Student: The target is a Trm112 family protein from the TACK group.

Target sequence: MKYRDLDVLVCPDCKNFPLKVWVIEKERGAGKTFAGRCEKYCAFYGLSNNLAEIDISTCEECQTYEINVGLLLCEECKRWYPILEGIPILFKAVQRNIKVEREFLRKYGDKLPKEVKVEE

Starting antibody Fv, numbered sequentially along each chain: VH: QVQLVQSGAEVKKPGSSVKVSCKASGGSFSNDFIIWVRQAPGQGLEWMGRIIPNRGITNYAQKFQGRVTITADKSTTTAYMELSSLRSEDTAVYYCARNYSKDGGTLKSDWGQGTLVTVSS VL: DIQMTQSPSTLSASVGDRVTITCRASQSISNYLAWYQQKPGKAPKLLIYKASTLQSGVPSRFSGSGSGTEFTLTISSLQPDDFATYYCQQSYDTPRTFGQGTKLEIK

A model of the two together, with the target as the first chain:
């Protein structure tokens, strides 16, 4: 998953934009594709405004990363979605896999912000 | 309409420091980029540096690295530029500027009135 | 640092003239270029950003073109209010360098 993917992702449950990201593991990819600045949301800096003022070299660096493990958070409805093996698990609440979420929190929970809590 | 109001003119001795303030009104300060530009008498515009107040991220032109410090106070919506080890060549009008975009597309750029800093022995 | 070179340094023209100011970047900056107007004793005023996008409230006689390393500012019919100094600025990377300026004078 790339940081720029958050420029188009909405919360599956409440449709809020943007989703916030908390990165646990990332690595540099070998890719050479550069897609320019984000249009609506810069997840790398956490900014929704003034994207034209972000240096292009920052965007070039940002687009070399692959997020392998992390968490997406909706600030409106407070739901969260794990990122595992570079894939965001964006299921609506009724389709959630409780076992996957519990295992994620067991393995990575100490690396998450204290605001992120297990919900039942 | 966004408005940037800068502190008044200053006269400084060589080797001293100056701190210019830039108070913003009418907008979201923490998401803005506050830019500092100077202009020596009869000369062109020179970009000095900027701050992203929300993140506290600063970038400086290499010429000023080590002498310039740009800060922001989100509670008072005020940015500051401090230039140390002043020389006569630092005599200039110092501007703050604020760039912001509305709805991800339209850029607006607002400038302070300028602050004359005179460095003389 | 990205160097921005304007030409000409000084331009004399009459009301009603069409004028063109050029700006060259030392490397490709895509379309990340702005044009400013400055009158004596005043702060600069943004005219154009992203090479060709006109700022709100700027008269339509101003236009910009170019990409990569070569850019132009055109005023299609000079008015008395247009006699000023013009600066290009790259907005690609830090430091966001300005050109040296073009002074537009009345002939």
């Amino acid at each position: 998953m790339k940081y720029r993917d958050l420029d188009v992702l909405v919360c599956p449950d409440c449709k809020n934009f943007p989703l916030k990201v908390w990165v646990i593991e990332k690595e540099r990819g070998a890719g050479k594709t550069f897609a320019g600045r984000c249009e609506k949301y810069c997840a790398f800096y956490g900014l929704s405004n003034n994207l034209a003022e972000i240096d292009i070299s920052t965007c070039e660096e940002c687009q070399t990363y692959e997020i392998n493990v992390g968490l997406l958070l909706c600030e409106e409805c407070k739901r969260w979605y794990p990122i595992l093996e570079g894939i965001p698990i964006l299921f609506k609440a009724v389709q959630r896999n409780i076992k996957v979420e519990r295992e994620f929190l067991r393995k990575y929970g100490d690396k998450l912000p204290k605001e992120v809590k297990v919900e039942e | 309409q966004v408005q940037l109001v800068q502190s008044g003119a200053e006269v400084k001795k060589p080797g001293s420091s100056v701190k210019v303030s830039c108070k913003a009104s009418g907008g979201s300060f923490s998401n803005d980029f506050i830019i500092w530009v100077r202009q020596a008498p009869g000369q062109g515009l020179e970009w000095m540096g900027r701050i992203i107040p929300n993140r506290g991220i600063t970038n400086y032109a290499q010429k000023f690295q080590g002498r310039v410090t740009i800060t922001a106070d989100k509670s008072t919506t005020t940015a500051y530029m401090e230039l140390s080890s002043l020389r006569s060549e630092d005599t200039a009008v110092y501007y703050c500027a604020r760039n912001y975009s509305k709805d991800g597309g339209t850029l607006k750029s607002d400038w302070g009135q300028g602050t004359l800093v005179t460095v003389s022995s | 640092d990205i160097q921005m070179t304007q030409s000409p340094s000084t331009l004399s023209a009459s009301v009603g003239d069409r004028v063109t100011i050029t700006c060259r970047a030392s490397q490709s900056i895509s379309n990340y270029l702005a044009w400013y107007q400055q009158k004596p004793g005043k702060a600069p005023k943004l005219l154009i950003y992203k090479a060709s996008t006109l700022q709100s409230g700027v008269p339509s006689r101003f236009s910009g073109s170019g990409s990569g390393t070569e850019f132009t500012l055109t005023i299609s019919s000079l008015q008395p209010d247009d006699f000023a100094t013009y600066y290009c600025q790259q907005s690609y990377d830090t430091p966001r360098t300005f050109g040296q300026g073009t002074k537009l004078e009345i002939k």

Tutor: Every structure and outcome here is predicted by computer, not measured.

Student: The first mutant has heavy-chain F33->D and R55->S with light-chain T94->N. F33 lies against target L47, N50, E53 and I54, R55 hydrogen-bonds to target Y45's backbone, and T94 to target D55. Is the binder improved?

Tutor: It appears not; predicted binding worsens sharply, and no reliable pose emerges. Replacing a well-packed ring with a negative charge near target E53 is a plausible cause, though all three mutations disturb contacts.

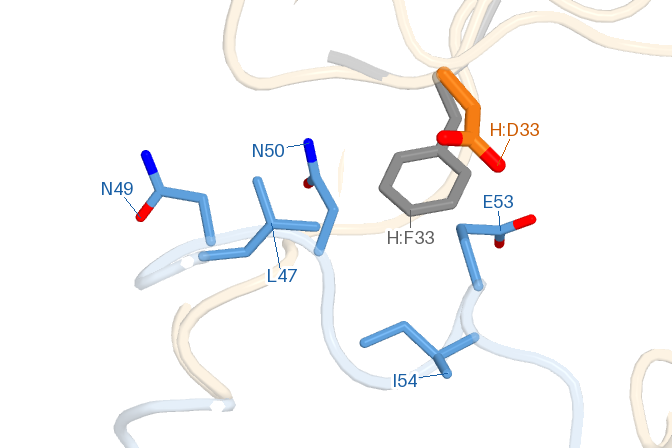
Heavy-chain F33->D overlaid on the earlier pose near target L47, N50, E53 and I54, with the old side chain gray, the new one orange and target residues blue. Each close-up shows one of several predicted models, with close polar atoms joined by dashes; the text counts only contacts that most of the models share.

Student: Next come heavy-chain I52->L and light-chain S91->G and T94->K. I52 touches target Y45, S91's backbone bonds to target R37, and T94 bonds to target D55. Harmful or helpful?

Tutor: Helpful, with a large predicted gain, so this becomes the template. L52 reaches target L47 as well as Y45, and G91 keeps the backbone bond. K94 retains a backbone bond to target D55, rests against it and bonds to target S57, while light-chain D93 loses its bond to target I56. Broader hydrophobic packing and a positive charge near D55 may both contribute.

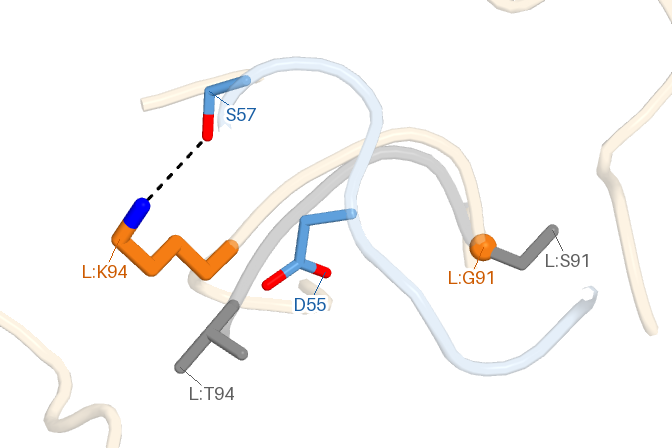
Light-chain T94->K and S91->G, with target D55 and S57.

Student: Take heavy-chain N31->K, G104->P and L107->I. N31 touches target L47 and bonds through its backbone to target N50; the others have no steady contact. Does this bind less well than the template?

Tutor: Yes, far less well by prediction, with no trustworthy pose. Proline might distort heavy-chain CDR3 where glycine allowed flexibility, but that is a guess.

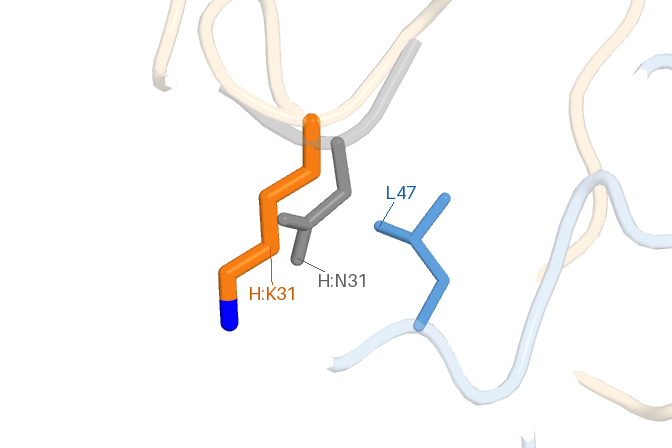
Heavy-chain N31->K, with target L47.

Student: What about heavy-chain N31->K and G104->P with N99->S? N99 touches and hydrogen-bonds to target E53. Verdict?

Tutor: Strongly detrimental in the prediction, and again the complex is uncertain. The two shared mutations are suspects, although neither is isolated.

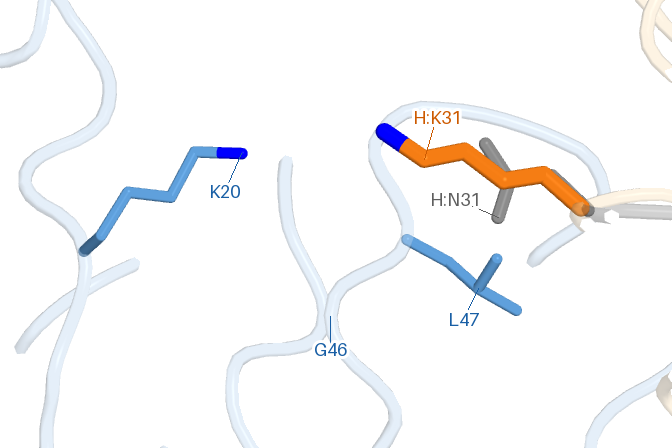
Heavy-chain N31->K, with target K20, G46 and L47.

Student: Suppose heavy-chain N31->K comes with N54->D and S101->T. N54 has no steady partner, while S101 bonds to target N50 through backbone and side chain. Worth it?

Tutor: Not for binding; little change is expected, and the template stays. K31 keeps the old contacts and adds a bond to target G46's backbone, while the new aspartate stays free. T101 retains only a backbone bond to target N50, and heavy-chain F33 loses touch with N50. Gains and losses may cancel. Lysine can evidently fit at 31, pointing suspicion toward G104->P in the preceding mutants.

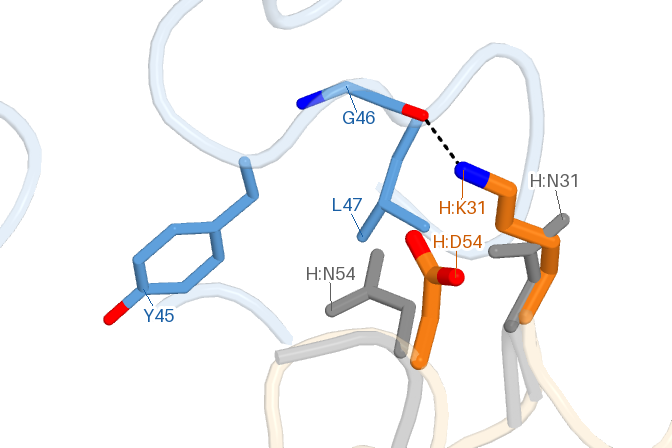
Heavy-chain N31->K and N54->D, with target Y45, G46 and L47.

Student: Now heavy-chain I57->R, Y100->I and S101->M. These positions meet target Y45, N49 and N50, respectively. Is that an improvement?

Tutor: It appears not; modelled binding drops steeply. R57 still lies against target Y45, but I100 and M101 only graze target N50. Losing the hydrogen bonds at 101 probably matters, since threonine kept a foothold there and methionine does not.

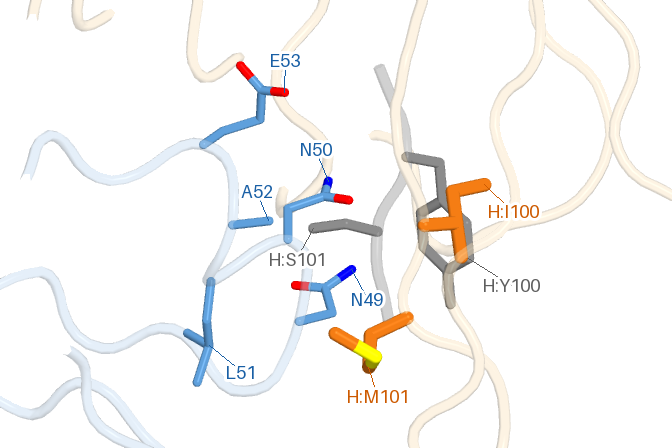
Heavy-chain S101->M and Y100->I, with target N49 through E53.

Student: Consider light-chain Y92->W, D93->F and R96->Y. Y92 packs and pairs backbones with target I56, D93 bonds to target S57, and R96 forms salt bridges with target E53 and D55. Helpful or harmful?

Tutor: Predicted to be very harmful, leaving no credible pose. Aromatic rings cannot replace those salt bridges, and they may also crowd light-chain CDR3.

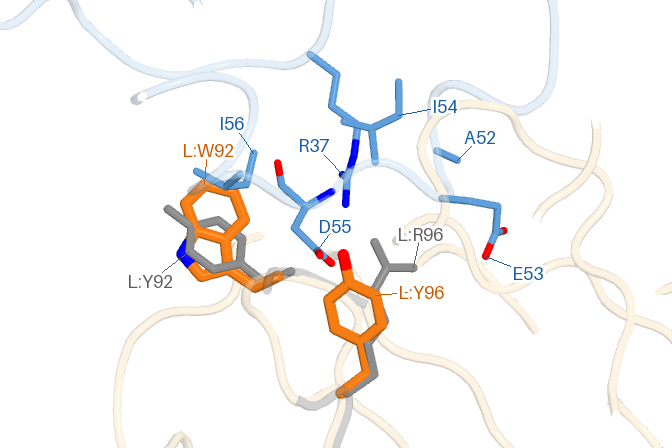
Light-chain R96->Y and Y92->W overlaid on the earlier pose, with target R37, E53, D55 and I56.

Student: Heavy-chain N31->K returns, with heavy-chain G105->R and light-chain D93->P. N31 meets target L47 and N50, G105 has no steady contact, and D93 bonds to target S57. Does it bind less well?

Tutor: Yes, much less well in the computation, and its placement is unresolved. Since K31 was tolerated earlier, the others are likelier causes. Proline removes the bonding side chain at 93, and arginine may restrict the heavy-chain loop.

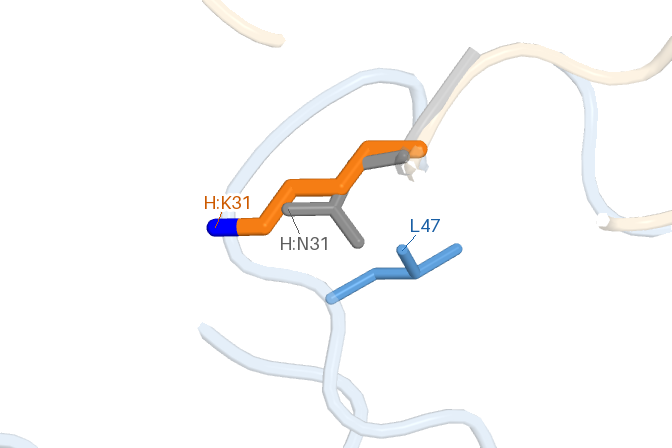
Heavy-chain N31->K beside target L47.

Student: Your verdict on heavy-chain R50->E and N99->Y with light-chain Y92->R? R50 makes a salt bridge with target D55 and bonds to target E53's backbone. N99 contacts E53 too, and Y92 holds target I56.

Tutor: Detrimental, by a wide predicted margin. The pose shifts: E50 ends up near the like-charged target E61, Y99 has no steady partner, and heavy-chain F33 loses much of its packing. R92 touches target I56 and forms a salt bridge with target E60. Reversing the charge at 50, facing an acidic surface, probably outweighs that.

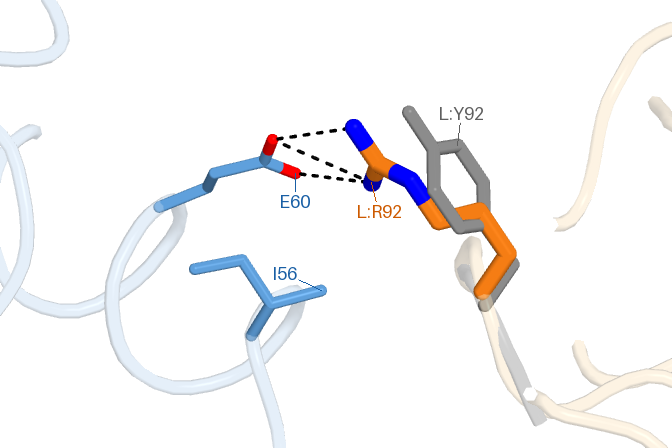
Light-chain Y92->R with target I56 and E60, the old binder overlaid on the new pose.

Student: I'm wondering about heavy-chain D32->R, R50->V and R55->L. D32 bonds to target N50, R50 holds target E53 and D55, and R55 just brushes target F44. Worth it?

Tutor: Probably not; binding is predicted to fall. L55 settles against target Y45, but R32 only skims target N49 and N50, and V50 has no lasting contact. The added packing seems insufficient to repay the lost polar interactions.

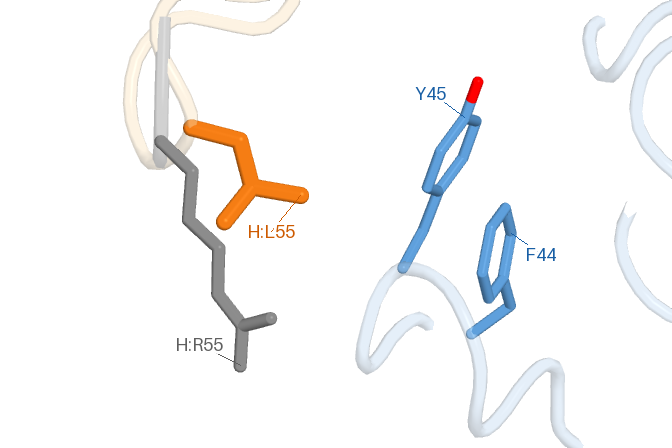
Heavy-chain R55->L, with target F44 and Y45.

Student: Is the binder improved by heavy-chain N54->I with light-chain Y32->G and R96->Y? N54 is free, Y32 leans on target R37, and R96 pairs with target E53 and D55.

Tutor: It appears not; the prediction is far worse, without a dependable pose. Glycine removes the ring against R37 and tyrosine removes the charge at 96, so either could be responsible.

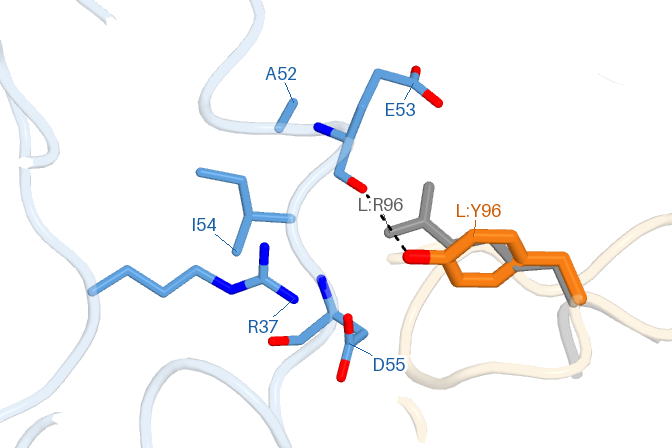
Light-chain R96->Y, with target R37 and A52 through D55.

Student: Then heavy-chain N99->G and S101->T with light-chain K94->W. N99 contacts target E53, S101 target N50, and K94 target D55 and S57. Harmful or helpful?

Tutor: Harmful, severely so by prediction, and no convincing complex forms. T101 was tolerated before, so I suspect the bulky, uncharged tryptophan beside target D55, or a loop loosened by glycine.

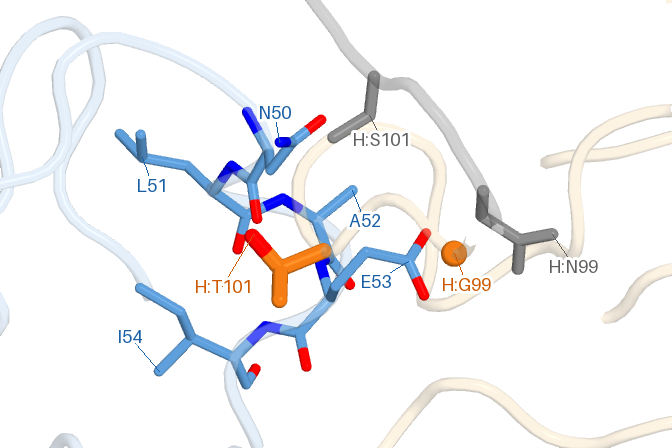
Heavy-chain S101->T and N99->G overlaid on the earlier pose, with target N50 through I54.

Student: How about heavy-chain N54->W and I57->V with light-chain R96->G? N54 lacks a partner, I57 touches target Y45, and R96 bridges target E53 and D55. Weaker than the template?

Tutor: Yes, predicted to be far weaker, with the pose in doubt. Both glycine and tyrosine at 96 now accompany large losses, suggesting that the missing charge matters more than the replacement's size.

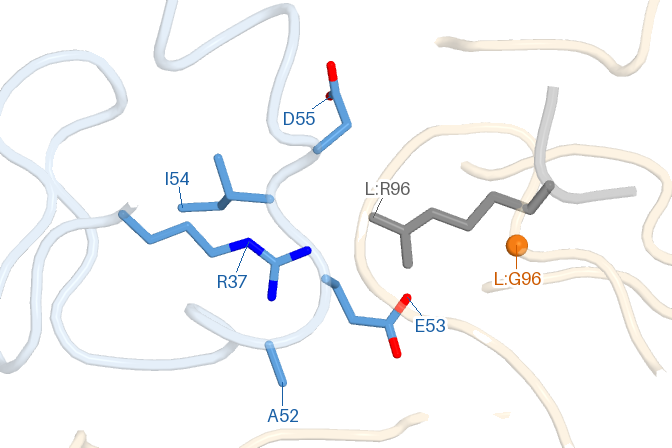
Light-chain R96->G, with target R37, E53 and D55.

Student: Verdict on heavy-chain F33->Y, R50->A and S101->M? F33 nestles among target Y45, L47, N50, E53 and I54. R50 binds target E53 and D55, and S101 binds target N50.

Tutor: Heavily detrimental as modelled, with no settled pose. Alanine cannot make the salt bridge, and methionine previously lost the bonds at 101. That leaves us unable to judge tyrosine's extra hydroxyl.

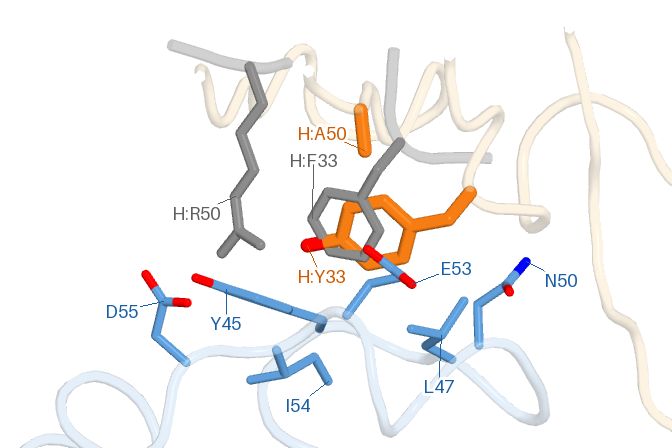
Heavy-chain F33->Y and R50->A, with target Y45, L47, N50, E53, I54 and D55.

Student: Would heavy-chain N31->M and I57->L with light-chain R96->P be worthwhile? N31 touches target L47, I57 target Y45, and R96 the acidic pair, target E53 and D55.

Tutor: Probably not; a steep fall in binding is predicted, and the docking is unreliable. The heavy-chain swaps look milder than the proline, which removes the salt bridges and constrains the backbone.

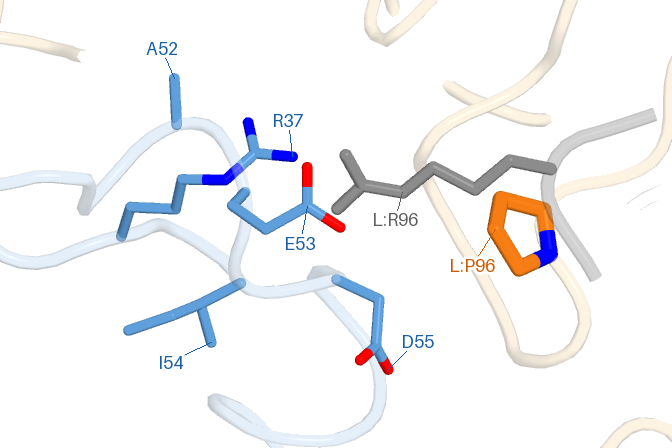
Light-chain R96->P, with target R37, E53 and D55.

Student: Take heavy-chain N59->A with light-chain Y32->F and D93->V. N59 grazes target D55, Y32 rests on target R37, and D93 bonds to target S57 despite sitting near the like-charged D55. Any improvement?

Tutor: It appears not; computed binding is much worse, with no clear pose. Valine removes the repulsion but also the side-chain hydrogen bonding, which may matter more.

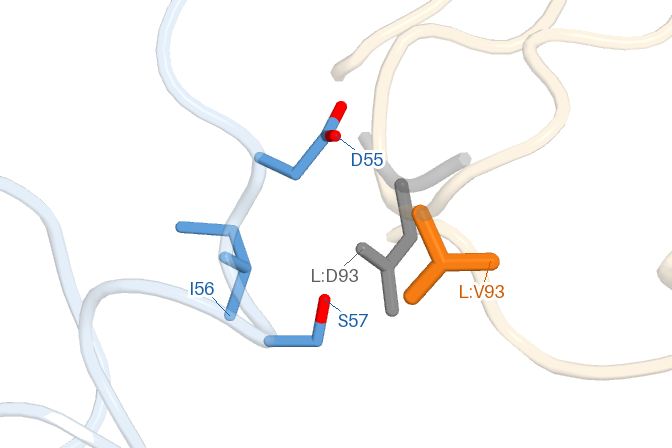
Light-chain D93->V, with target D55, I56 and S57.

Student: And heavy-chain N54->S and Y100->L with light-chain Y92->R? N54 is free, Y100 touches target N49, and Y92 packs and pairs backbones with target I56. Harmful or helpful?

Tutor: Helpful; predicted binding plainly improves, making this the template. R92 keeps the hold on target I56 and adds a salt bridge to target E60. S54 stays free, L100 only brushes target N50, and heavy-chain N99 lets go of target E53. The salt bridge is the likeliest benefit, now with heavy-chain R50 intact, though no mutant isolates it.

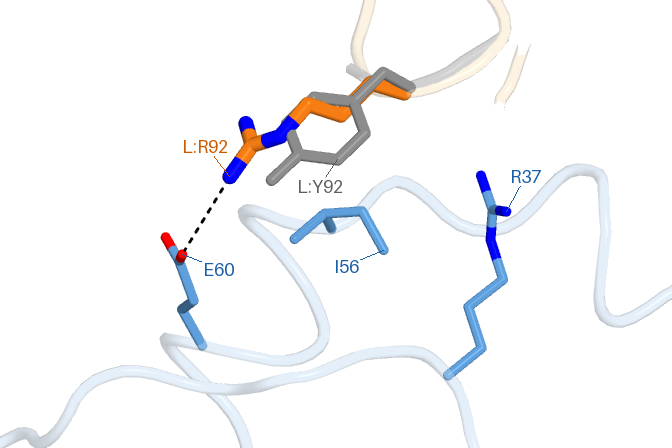
Light-chain Y92->R, with target R37, I56 and E60.

Student: Which design is best overall?

Tutor: That last one, predicted to bind far better than the start, with a confident interface. It carries heavy-chain I52->L, N54->S and Y100->L, and light-chain S91->G, Y92->R and T94->K.

Its sequence: VH: QVQLVQSGAEVKKPGSSVKVSCKASGGSFSNDFIIWVRQAPGQGLEWMGRILPSRGITNYAQKFQGRVTITADKSTTTAYMELSSLRSEDTAVYYCARNLSKDGGTLKSDWGQGTLVTVSS VL: DIQMTQSPSTLSASVGDRVTITCRASQSISNYLAWYQQKPGKAPKLLIYKASTLQSGVPSRFSGSGSGTEFTLTISSLQPDDFATYYCQQGRDKPRTFGQGTKLEIK

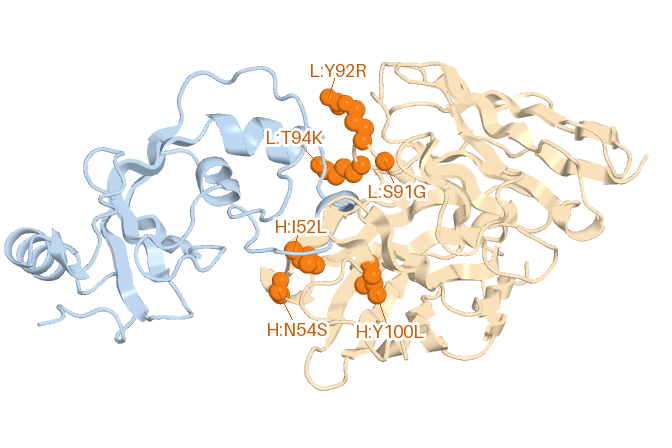
The final complex, with the target pale blue, the binder pale orange and side chains that differ from the start as orange spheres.

Student: So what does this target want from a binder?

Tutor: The predictions favor positive charges facing its acidic residues. Heavy-chain R50 and light-chain R96 engage target E53 and D55, light-chain K94 also pairs with D55 in the final design, and light-chain R92 reaches target E60.

They also favor hydrophobic side chains at heavy-chain 33, 52 and 57, covering target Y45, L47 and I54, and a ring at light-chain 32 against target R37. Hydrogen bonds complete the interface: heavy-chain N31, D32 and a small polar residue at 101 meet target N50, while light-chain D93 meets target S57.

Avoid replacing heavy-chain R50 or light-chain R96, making light-chain 93 nonpolar, or putting methionine at heavy-chain 101 or proline into either CDR3. Every mutant that did so is predicted to bind worse, although each carried other mutations that may share the blame.